A protein surface rich in methionine and small aliphatic residues offers few side chains for hydrogen bonding. A binder has to fit its oily contours while finding partners for any polar groups it covers. Such a site, mostly helical with some adjoining loops, lies on a putative sterol carrier protein, approached here with a nanobody.

Target sequence: MYEPFSEAWAKAYCEALNANEAYRQAAATWEGAIVLAVEADPALGLEEKRGIYLDLHHGQCRGARQASPEDFEQAPYVITADARTWKELTEGVMDPVSALMRGKLKLEKGDMAALAGYMMAALELTNTARQVPTLYPEGL

Starting nanobody: QVQLQESGGGLVQAGGSLRLSCAASGSIFGFQGLTWYRQAPGKQREWVATMFGDGRTYYASSVEGRFTLSRDNAKNTVYLQMNSLKPEDTAVYYCNLFLRLRFYWGQGTQVTVSS

The two are predicted to dock like this:
């Protein structure tokens, strides 16, 4: 089991993406690293925002790490949500397009028009995250 | 099951207009998104435009200002109005519906823009 949004979790997720043929096909033309971030929530022991950096390119994840402050500033895409939203996305209760429409998933940096053409890839990103053995904090 | 049928393609001279329709066989109430893609011979499939379920629309830079999405909820149809057509718009156009966590594809409609 991996702690969510940890370095080890990010690497396991990146490997799972590389094993997902549906993601590879849906994201075949995608170019741009993405930081995925969870908002701070002191009630869950998340004292500050935490993110992972995914080097996504042409249907492949070329590397992943826990996001540094520099990664937040330099990545072309930064997407943020609270912990419950990330859990619901990975469990398949909520999809990323609905989450964006409802303001649960926020594009803090990047081009929404570029993302709008990749809904199938976005769904496969969240489907793939479900495959990573994850230990969620109590209260989620 | 939802089936999609594109229509409205054809041959048109450069500068002309066409309106494509993507009609669903059942209700599209609550859809997450509907997207038009196009594919020219020997090229990868290219994103053209997307309508989200809340009505927000987005366009590829190559078509922005020339193409417009609209919807008719009573007919379960989304339209792509294509104005100022150019030869490089020649392609098979496909609609893709994201509804109830599933993606549905139409069979495509040919658009040919002659010089």
């Amino acid at each position: 089991m991996y702690e969510p949004f940890s370095e080890a979790w990010a690497k396991a997720y990146c490997e799972a993406l590389n094993a997902n043929e549906a993601y590879r096909q849906a994201a075949a033309t995608w170019e741009g690293a993405i930081v995925l971030a969870v908002e701070a929530d002191p009630a869950l022991g998340l004292e500050e925002k935490r993110g992972i950096y995914l080097d996504l390119h042409h249907g492949q994840c070329r590397g992943a790490r826990q996001a540094s402050p520099e990664d937040f500033e330099q990545a072309p895409y930064v997407i943020t949500a609270d912990a419950r939203t990330w859990k619901e996305l990975t469990e398949g209760v909520m999809d990323p397009v609905s989450a964006l429409m409802r303001g649960k998933l926020k594009l803090e940096k990047g081009d929404m028009a570029a993302l709008a053409g990749y809904m199938m890839a976005a769904l496969e990103l969240t489907n793939t995250a479900r495959q990573v053995p994850t230990l969620y904090p109590e209260g989620l | 099951q939802v089936q999609l049928q594109e229509s409205g393609g054809g041959l048109v001279q450069a500068g002309g207009s066409l309106r494509l329709s993507c009609a669903a066989s059942g209700s599209i109430f609550g859809f997450q998104g509907l997207t038009w893609y196009r594919q020219a011979p020997g090229k990868q499939r290219e994103w053209v435009a997307t309508m989200f379920g809340d009505g927000r629309t987005y366009y590829a830079s190559s078509v922005e200002g020339r193409f417009t999405l609209s919807r008719d909820n009573a007919k379960n149809t989304v339209y792509l109005q294509m104005n100022s057509l150019k030869p490089e718009d020649t392609a098979v156009y496909y609609c893709n519906l994201f509804l109830r966590l599933r993606f549905y594809w139409g069979q495509g409609t040919q658009v040919t823009v002659s010089s």

The structures and all effects on binding are computed from a model's assessment of the interface, not measured. Numbering runs sequentially along each chain rather than by an antibody scheme.

At the outset, the nanobody's CDR1 reaches the target's Asp95 and Val97, CDR2 covers Met101 and the region around Ala116, and CDR3 stretches from Asp95 to Leu123. In the framework, Tyr37 hydrogen-bonds to the target's Gly117 backbone, Trp47 lies alongside, and Trp105 meets Met120. This design is the initial running best, and each candidate alters the running best and is compared with it.

The first candidate changes threonine 50 to lysine and arginine 56 to isoleucine, both in CDR2, and ranks far lower. Thr50 hydrogen-bonds to the backbone of the target's Ala116 and rests against Ala116 and Met119, whereas Arg56 only grazes Leu100 and Met101. No reliable pose emerges, but a long, charged lysine plausibly fits badly in threonine's place.

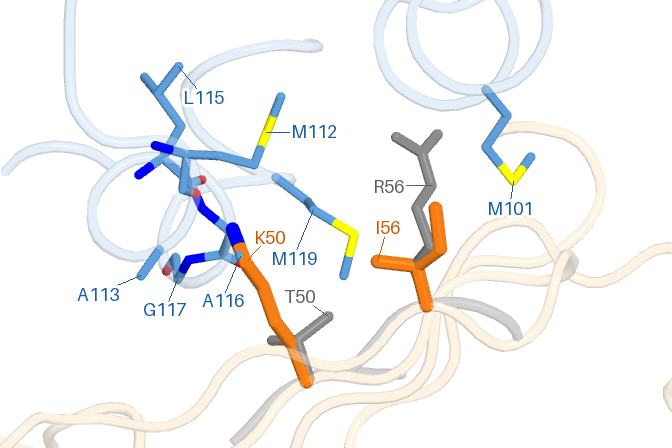
Threonine 50 to lysine and arginine 56 to isoleucine, overlaid on the earlier pose near the target's Met101, Ala116 and Met119, with old side chains gray, new ones orange and target residues blue. Dashes in these pictures mark polar contacts in a single prediction; the text follows the consensus of the predictions, so the two can differ.

Changing threonine 50 to leucine and tyrosine 58 to glutamate is predicted to be severely damaging. The binding mode becomes uncertain. Leucine cannot supply threonine's hydroxyl, and glutamate puts a charge where the CDR2 ring of Tyr58 covers the target's nonpolar Met112, Ala113 and Ala116. Either could be responsible.

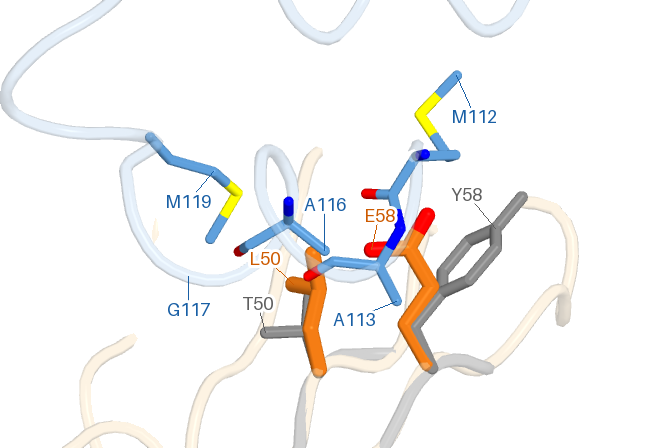
Threonine 50 to leucine and tyrosine 58 to glutamate, superimposed on the earlier pose beside the target's Met112, Ala113 and Ala116.

With threonine 50 to tryptophan and phenylalanine 98 to isoleucine, the design scores far below the running best. Phe98, in CDR3, lies against the target's Asp95, Val97 and Leu123. The model cannot place this variant convincingly, perhaps because tryptophan crowds the target helix or isoleucine cannot match the ring's reach.

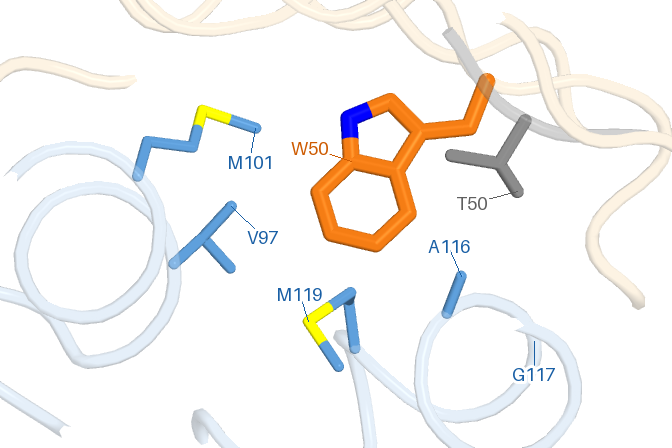
Threonine 50 to tryptophan, with the target's Val97, Ala116 and Met119.

Next come threonine 35 to isoleucine in CDR1 and glycine 53 to leucine in CDR2, and the candidate ranks lower. Ile35 turns a glancing contact with the target's Met119 into real packing, while Leu53 finds no lasting partner where glycine brushed Met101. These contacts do not explain the decline, though the loop may need glycine's flexibility.

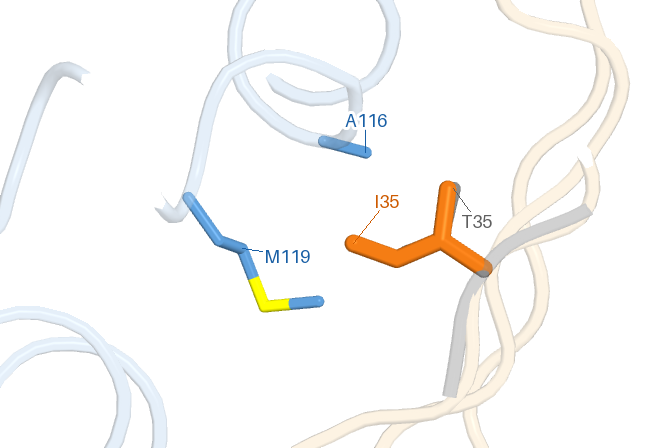
Threonine 35 to isoleucine, with the target's Ala116 and Met119.

Glycine 33 to leucine in CDR1, with arginine 56 to glutamine, is predicted to be tolerated, ranking about level. Leu33 settles against the target's Val97 and Met119, which glycine hardly engages, and Gln56 has no consistent contact. The binder's Tyr37 gains the target's Met120 but loses its bond to Gly117, and Thr50 loses its packing on Ala116 and Met119. Gains and losses seem to cancel, and the starting design remains the running best.

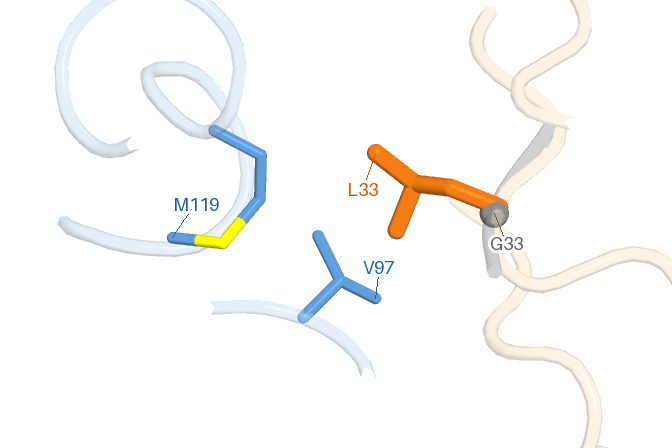
Glycine 33 to leucine, with the target's Val97 and Met119.

A candidate with threonine 35 to glutamate and phenylalanine 98 to tryptophan ranks much lower. Its pose is unresolved. Glutamate would bring a charge near the target's Ala116 and Met119, and tryptophan may be too broad for the space by Val97 and Leu123.

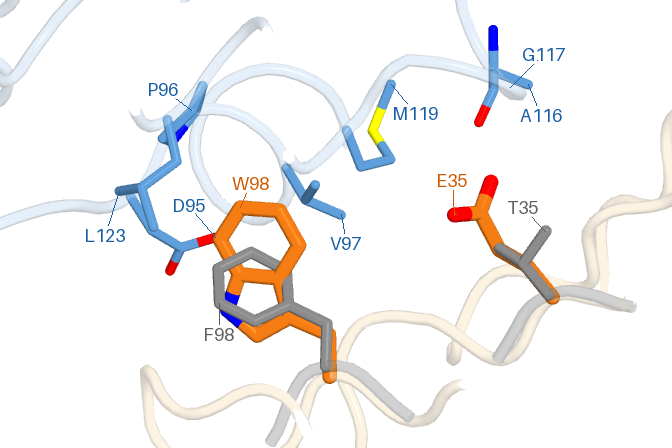
Threonine 35 to glutamate and phenylalanine 98 to tryptophan, with the target's Asp95, Val97, Met119 and Leu123.

Tyrosine 58 to histidine, with phenylalanine 98 to aspartate, also scores far below the running best. Both changes replace large rings on mostly nonpolar patches with smaller, more polar groups, and no dependable pose results. Asp98 might also be repelled by the target's Asp95.

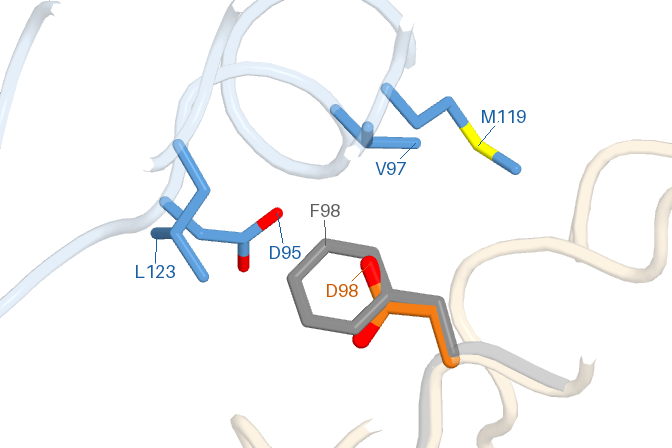
Phenylalanine 98 to aspartate, overlaid on the earlier pose by the target's Asp95, Val97 and Leu123.

The pairing of threonine 35 to tyrosine and threonine 50 to proline is predicted to be very damaging. Both threonines face the target's Ala116 and Met119. With no trustworthy pose, we can only infer that tyrosine crowds this spot, or that proline, lacking a hydroxyl, misses the hydrogen bond and distorts its strand.

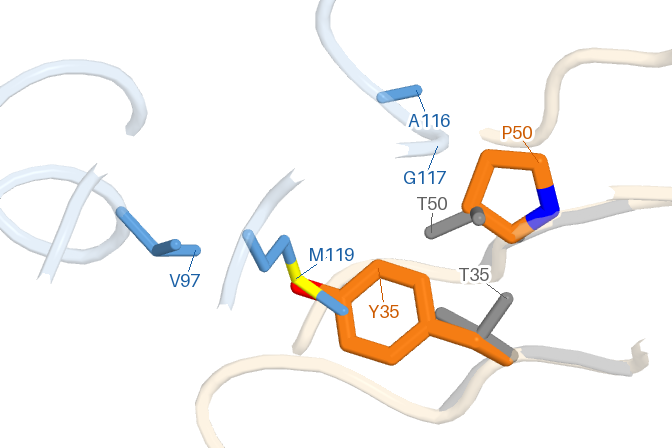
Threonine 35 to tyrosine and threonine 50 to proline, set on the earlier pose near the target's Ala116 and Met119.

Glycine 33 to aspartate, with phenylalanine 103 to tyrosine, ranks far lower. Phe103, in CDR3, sits against the target's Met119, Met120 and Leu123, and Gly33 also borders Met119. The variant has no settled pose, possibly because burying a carboxylate or hydroxyl on this oily surface is costly.

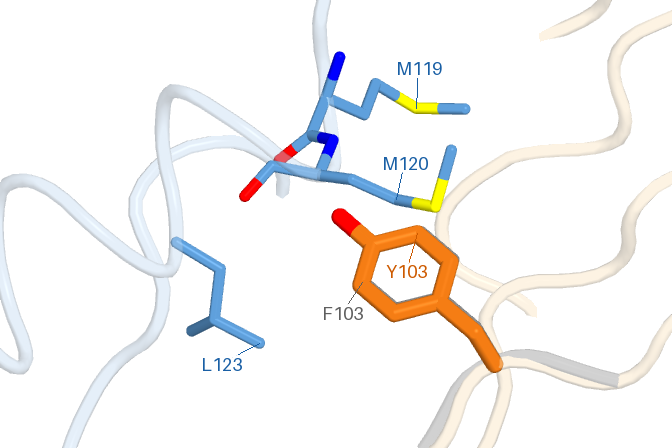
Phenylalanine 103 to tyrosine, overlaid on the earlier pose by the target's Met119, Met120 and Leu123.

Combining tyrosine 58 to histidine with phenylalanine 103 to tyrosine scores far below the running best too. Rings remain over the target's Met112 and Met120 patches, yet the placement is unreliable. Aromaticity alone appears insufficient, although neither change is tested by itself.

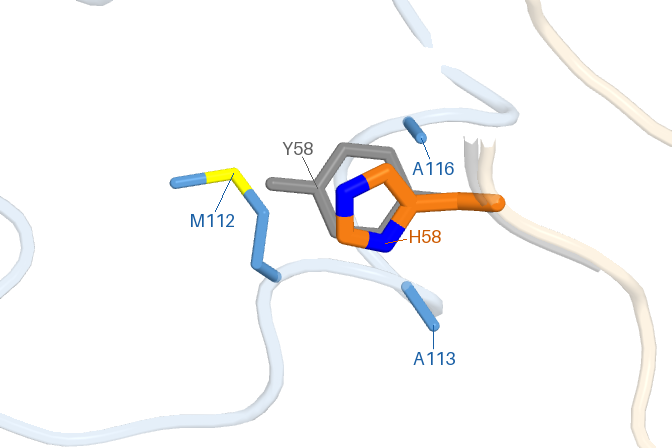
Tyrosine 58 to histidine, set on the earlier pose beside the target's Met112, Ala113 and Ala116.

Threonine 50 to valine and tyrosine 58 to isoleucine together rank much lower. Valine, nearly threonine's shape, still touches the target's Ala116 but loses the backbone hydrogen bond and the Met119 contact. Ile58 keeps tyrosine's partners, and the binder's Arg56 gains packing and a backbone hydrogen bond with the target's Met101. The missing hydroxyl is a likely cause, common to every replacement of Thr50, but losing the ring at 58 may also matter.

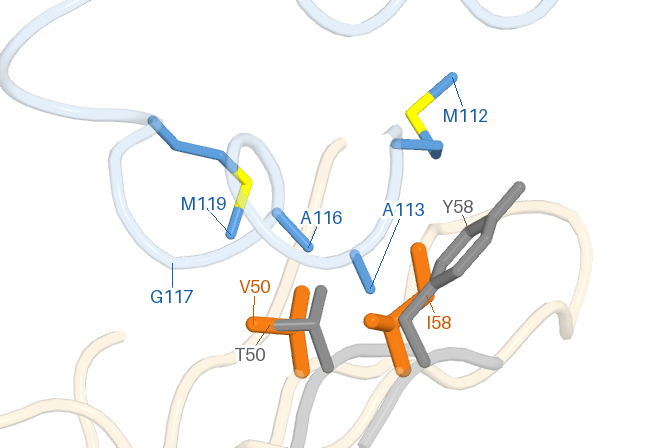
Threonine 50 to valine and tyrosine 58 to isoleucine, with the target's Met112, Ala116 and Met119.

In CDR1, glutamine 32 to tyrosine with glycine 33 to phenylalanine is predicted to be highly damaging. Gln32 hydrogen-bonds to the target's Asp95 and leans on Asp95 and Val97. The new pose is indeterminate, and adjacent rings may overfill a space that accepts leucine at 33.

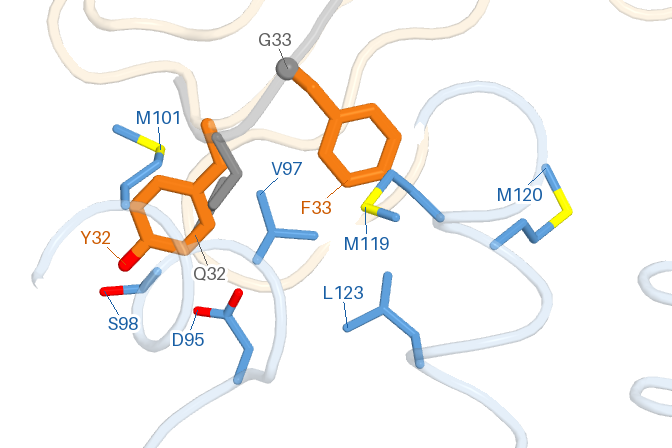
Glutamine 32 to tyrosine and glycine 33 to phenylalanine, with the target's Asp95, Val97 and Met119.

Within CDR3, asparagine 96 to alanine and phenylalanine 103 to histidine score far below the running best, again without a credible pose. Asn96 only skims the target's Met120, though it could support the loop. Histidine, like tyrosine, brings polarity to the target's Met119, Met120 and Leu123, which probably prefer plain hydrocarbon.

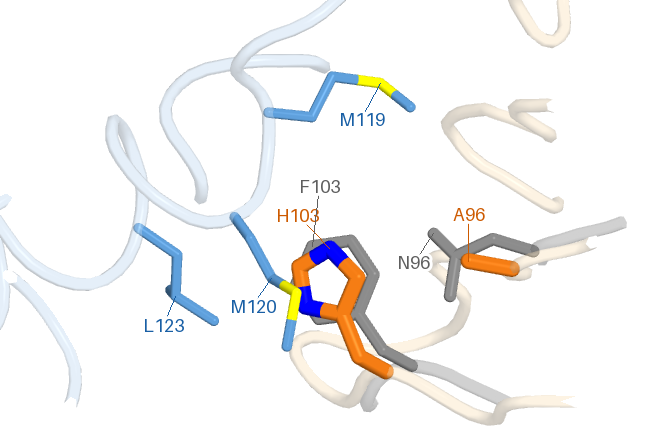
Asparagine 96 to alanine and phenylalanine 103 to histidine, with the target's Met119, Met120 and Leu123.

Phenylalanine 52 to leucine and tyrosine 58 to phenylalanine, both in CDR2, are predicted to be advantageous, and this candidate becomes the running best. Leu52 keeps the target's Met101 but gives up Val97, Ala116 and Met119. Phe58 still covers Met112, Ala113 and Ala116. Added contact therefore cannot explain the gain. Leucine may relieve crowding, or a ring without a hydroxyl may better suit the nonpolar patch.

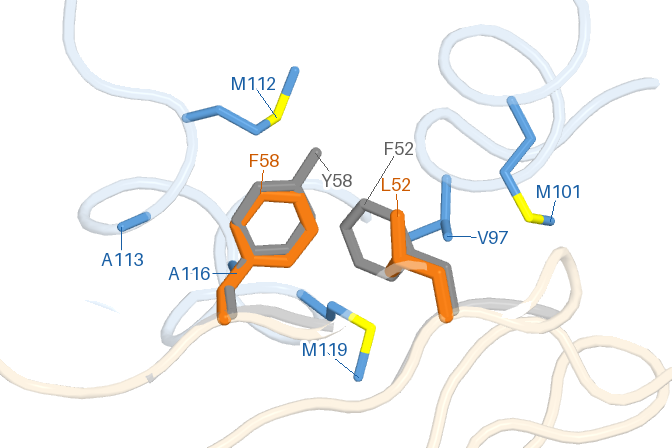
Phenylalanine 52 to leucine and tyrosine 58 to phenylalanine, with the target's Val97, Met101, Met112 and Ala116.

On this new background, aspartate 54 to tyrosine in CDR2 and phenylalanine 98 to tyrosine rank far lower. Tyr54 touches the target's Met101, as aspartate does. Tyr98 retains the ring's contacts with Asp95, Val97, Met119 and Leu123 and adds a hydrogen bond to Asp95, but the binder's Gln32 loses its own bond to that residue. Framework Gln44 newly meets the target's Thr29. Hydrogen bonding is thus traded rather than gained, which leaves so large a drop unexplained.

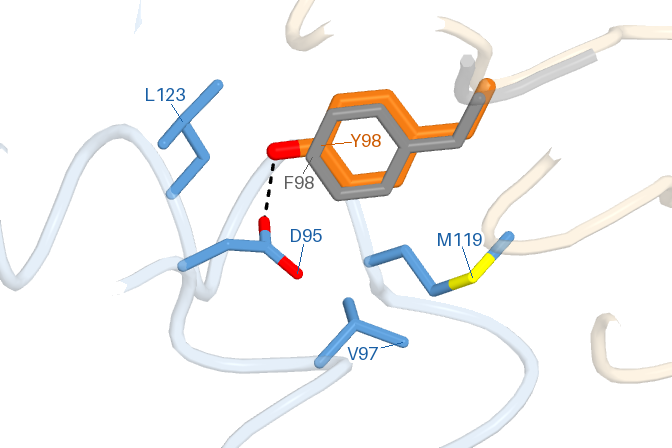
Phenylalanine 98 to tyrosine, with the target's Asp95, Val97, Met119 and Leu123.

Glycine 30 to aspartate in CDR1, with leucine 101 to arginine in CDR3, scores above the running best and is carried forward. Position 30 has no regular target contact before or after. Arg101 keeps leucine's packing against the target's Asp95 and adds hydrogen bonds to the backbone of Gly92 and Val93, while Gln32 stops packing on Asp95. Arginine suits exposed carbonyls beside an acidic residue and is the likelier contributor, though an indirect effect of Asp30 is possible.

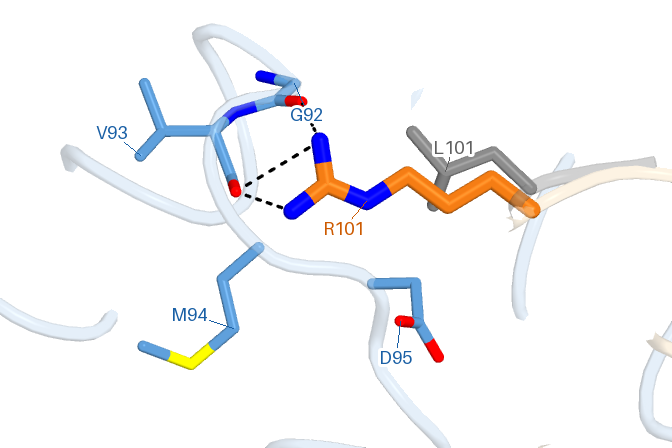
Leucine 101 to arginine, with the target's Gly92, Val93, Met94 and Asp95.

That candidate is the overall best, carrying Asp30, Leu52, Phe58 and Arg101. It ranks far higher than the start, and its interface is predicted with confidence.

Final nanobody: QVQLQESGGGLVQAGGSLRLSCAASGSIFDFQGLTWYRQAPGKQREWVATMLGDGRTFYASSVEGRFTLSRDNAKNTVYLQMNSLKPEDTAVYYCNLFLRRRFYWGQGTQVTVSS

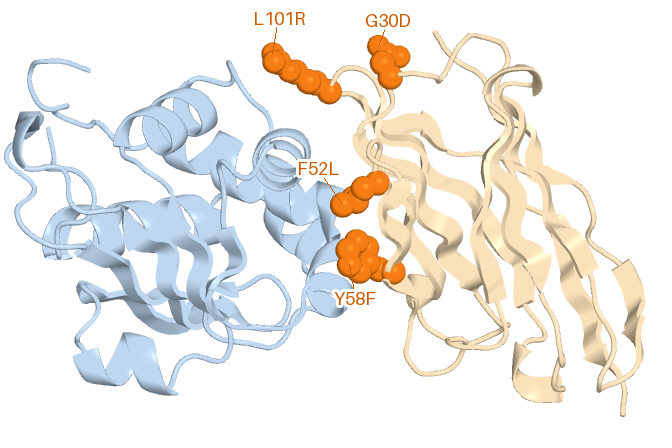
The whole final complex, with the target pale blue, the binder pale orange and side chains that differ from the start as orange spheres.

Because every change comes paired, lessons about single positions remain inferences. The predictions favor a hydrophobic core: Phe58 over the target's Met112, Ala113 and Ala116, Phe98 across Val97, Met119 and Leu123, and Phe103 against Met119, Met120 and Leu123, supported by Leu52 on Met101 and by framework Trp47 and Trp105. They favor polar groups that can reach the target's backbone, namely Thr50 at Ala116, Tyr37 at Gly117 and Arg101 at Gly92 and Val93. They argue against replacing Thr50, Phe98 or Phe103, even with close relatives, against giving up a six-membered ring at 58, and against acidic or aromatic side chains at 33 and 35. This target appears to want closely fitted nonpolar side chains on its helices, with precisely placed hydrogen bonds and positive charge at the neighboring loop.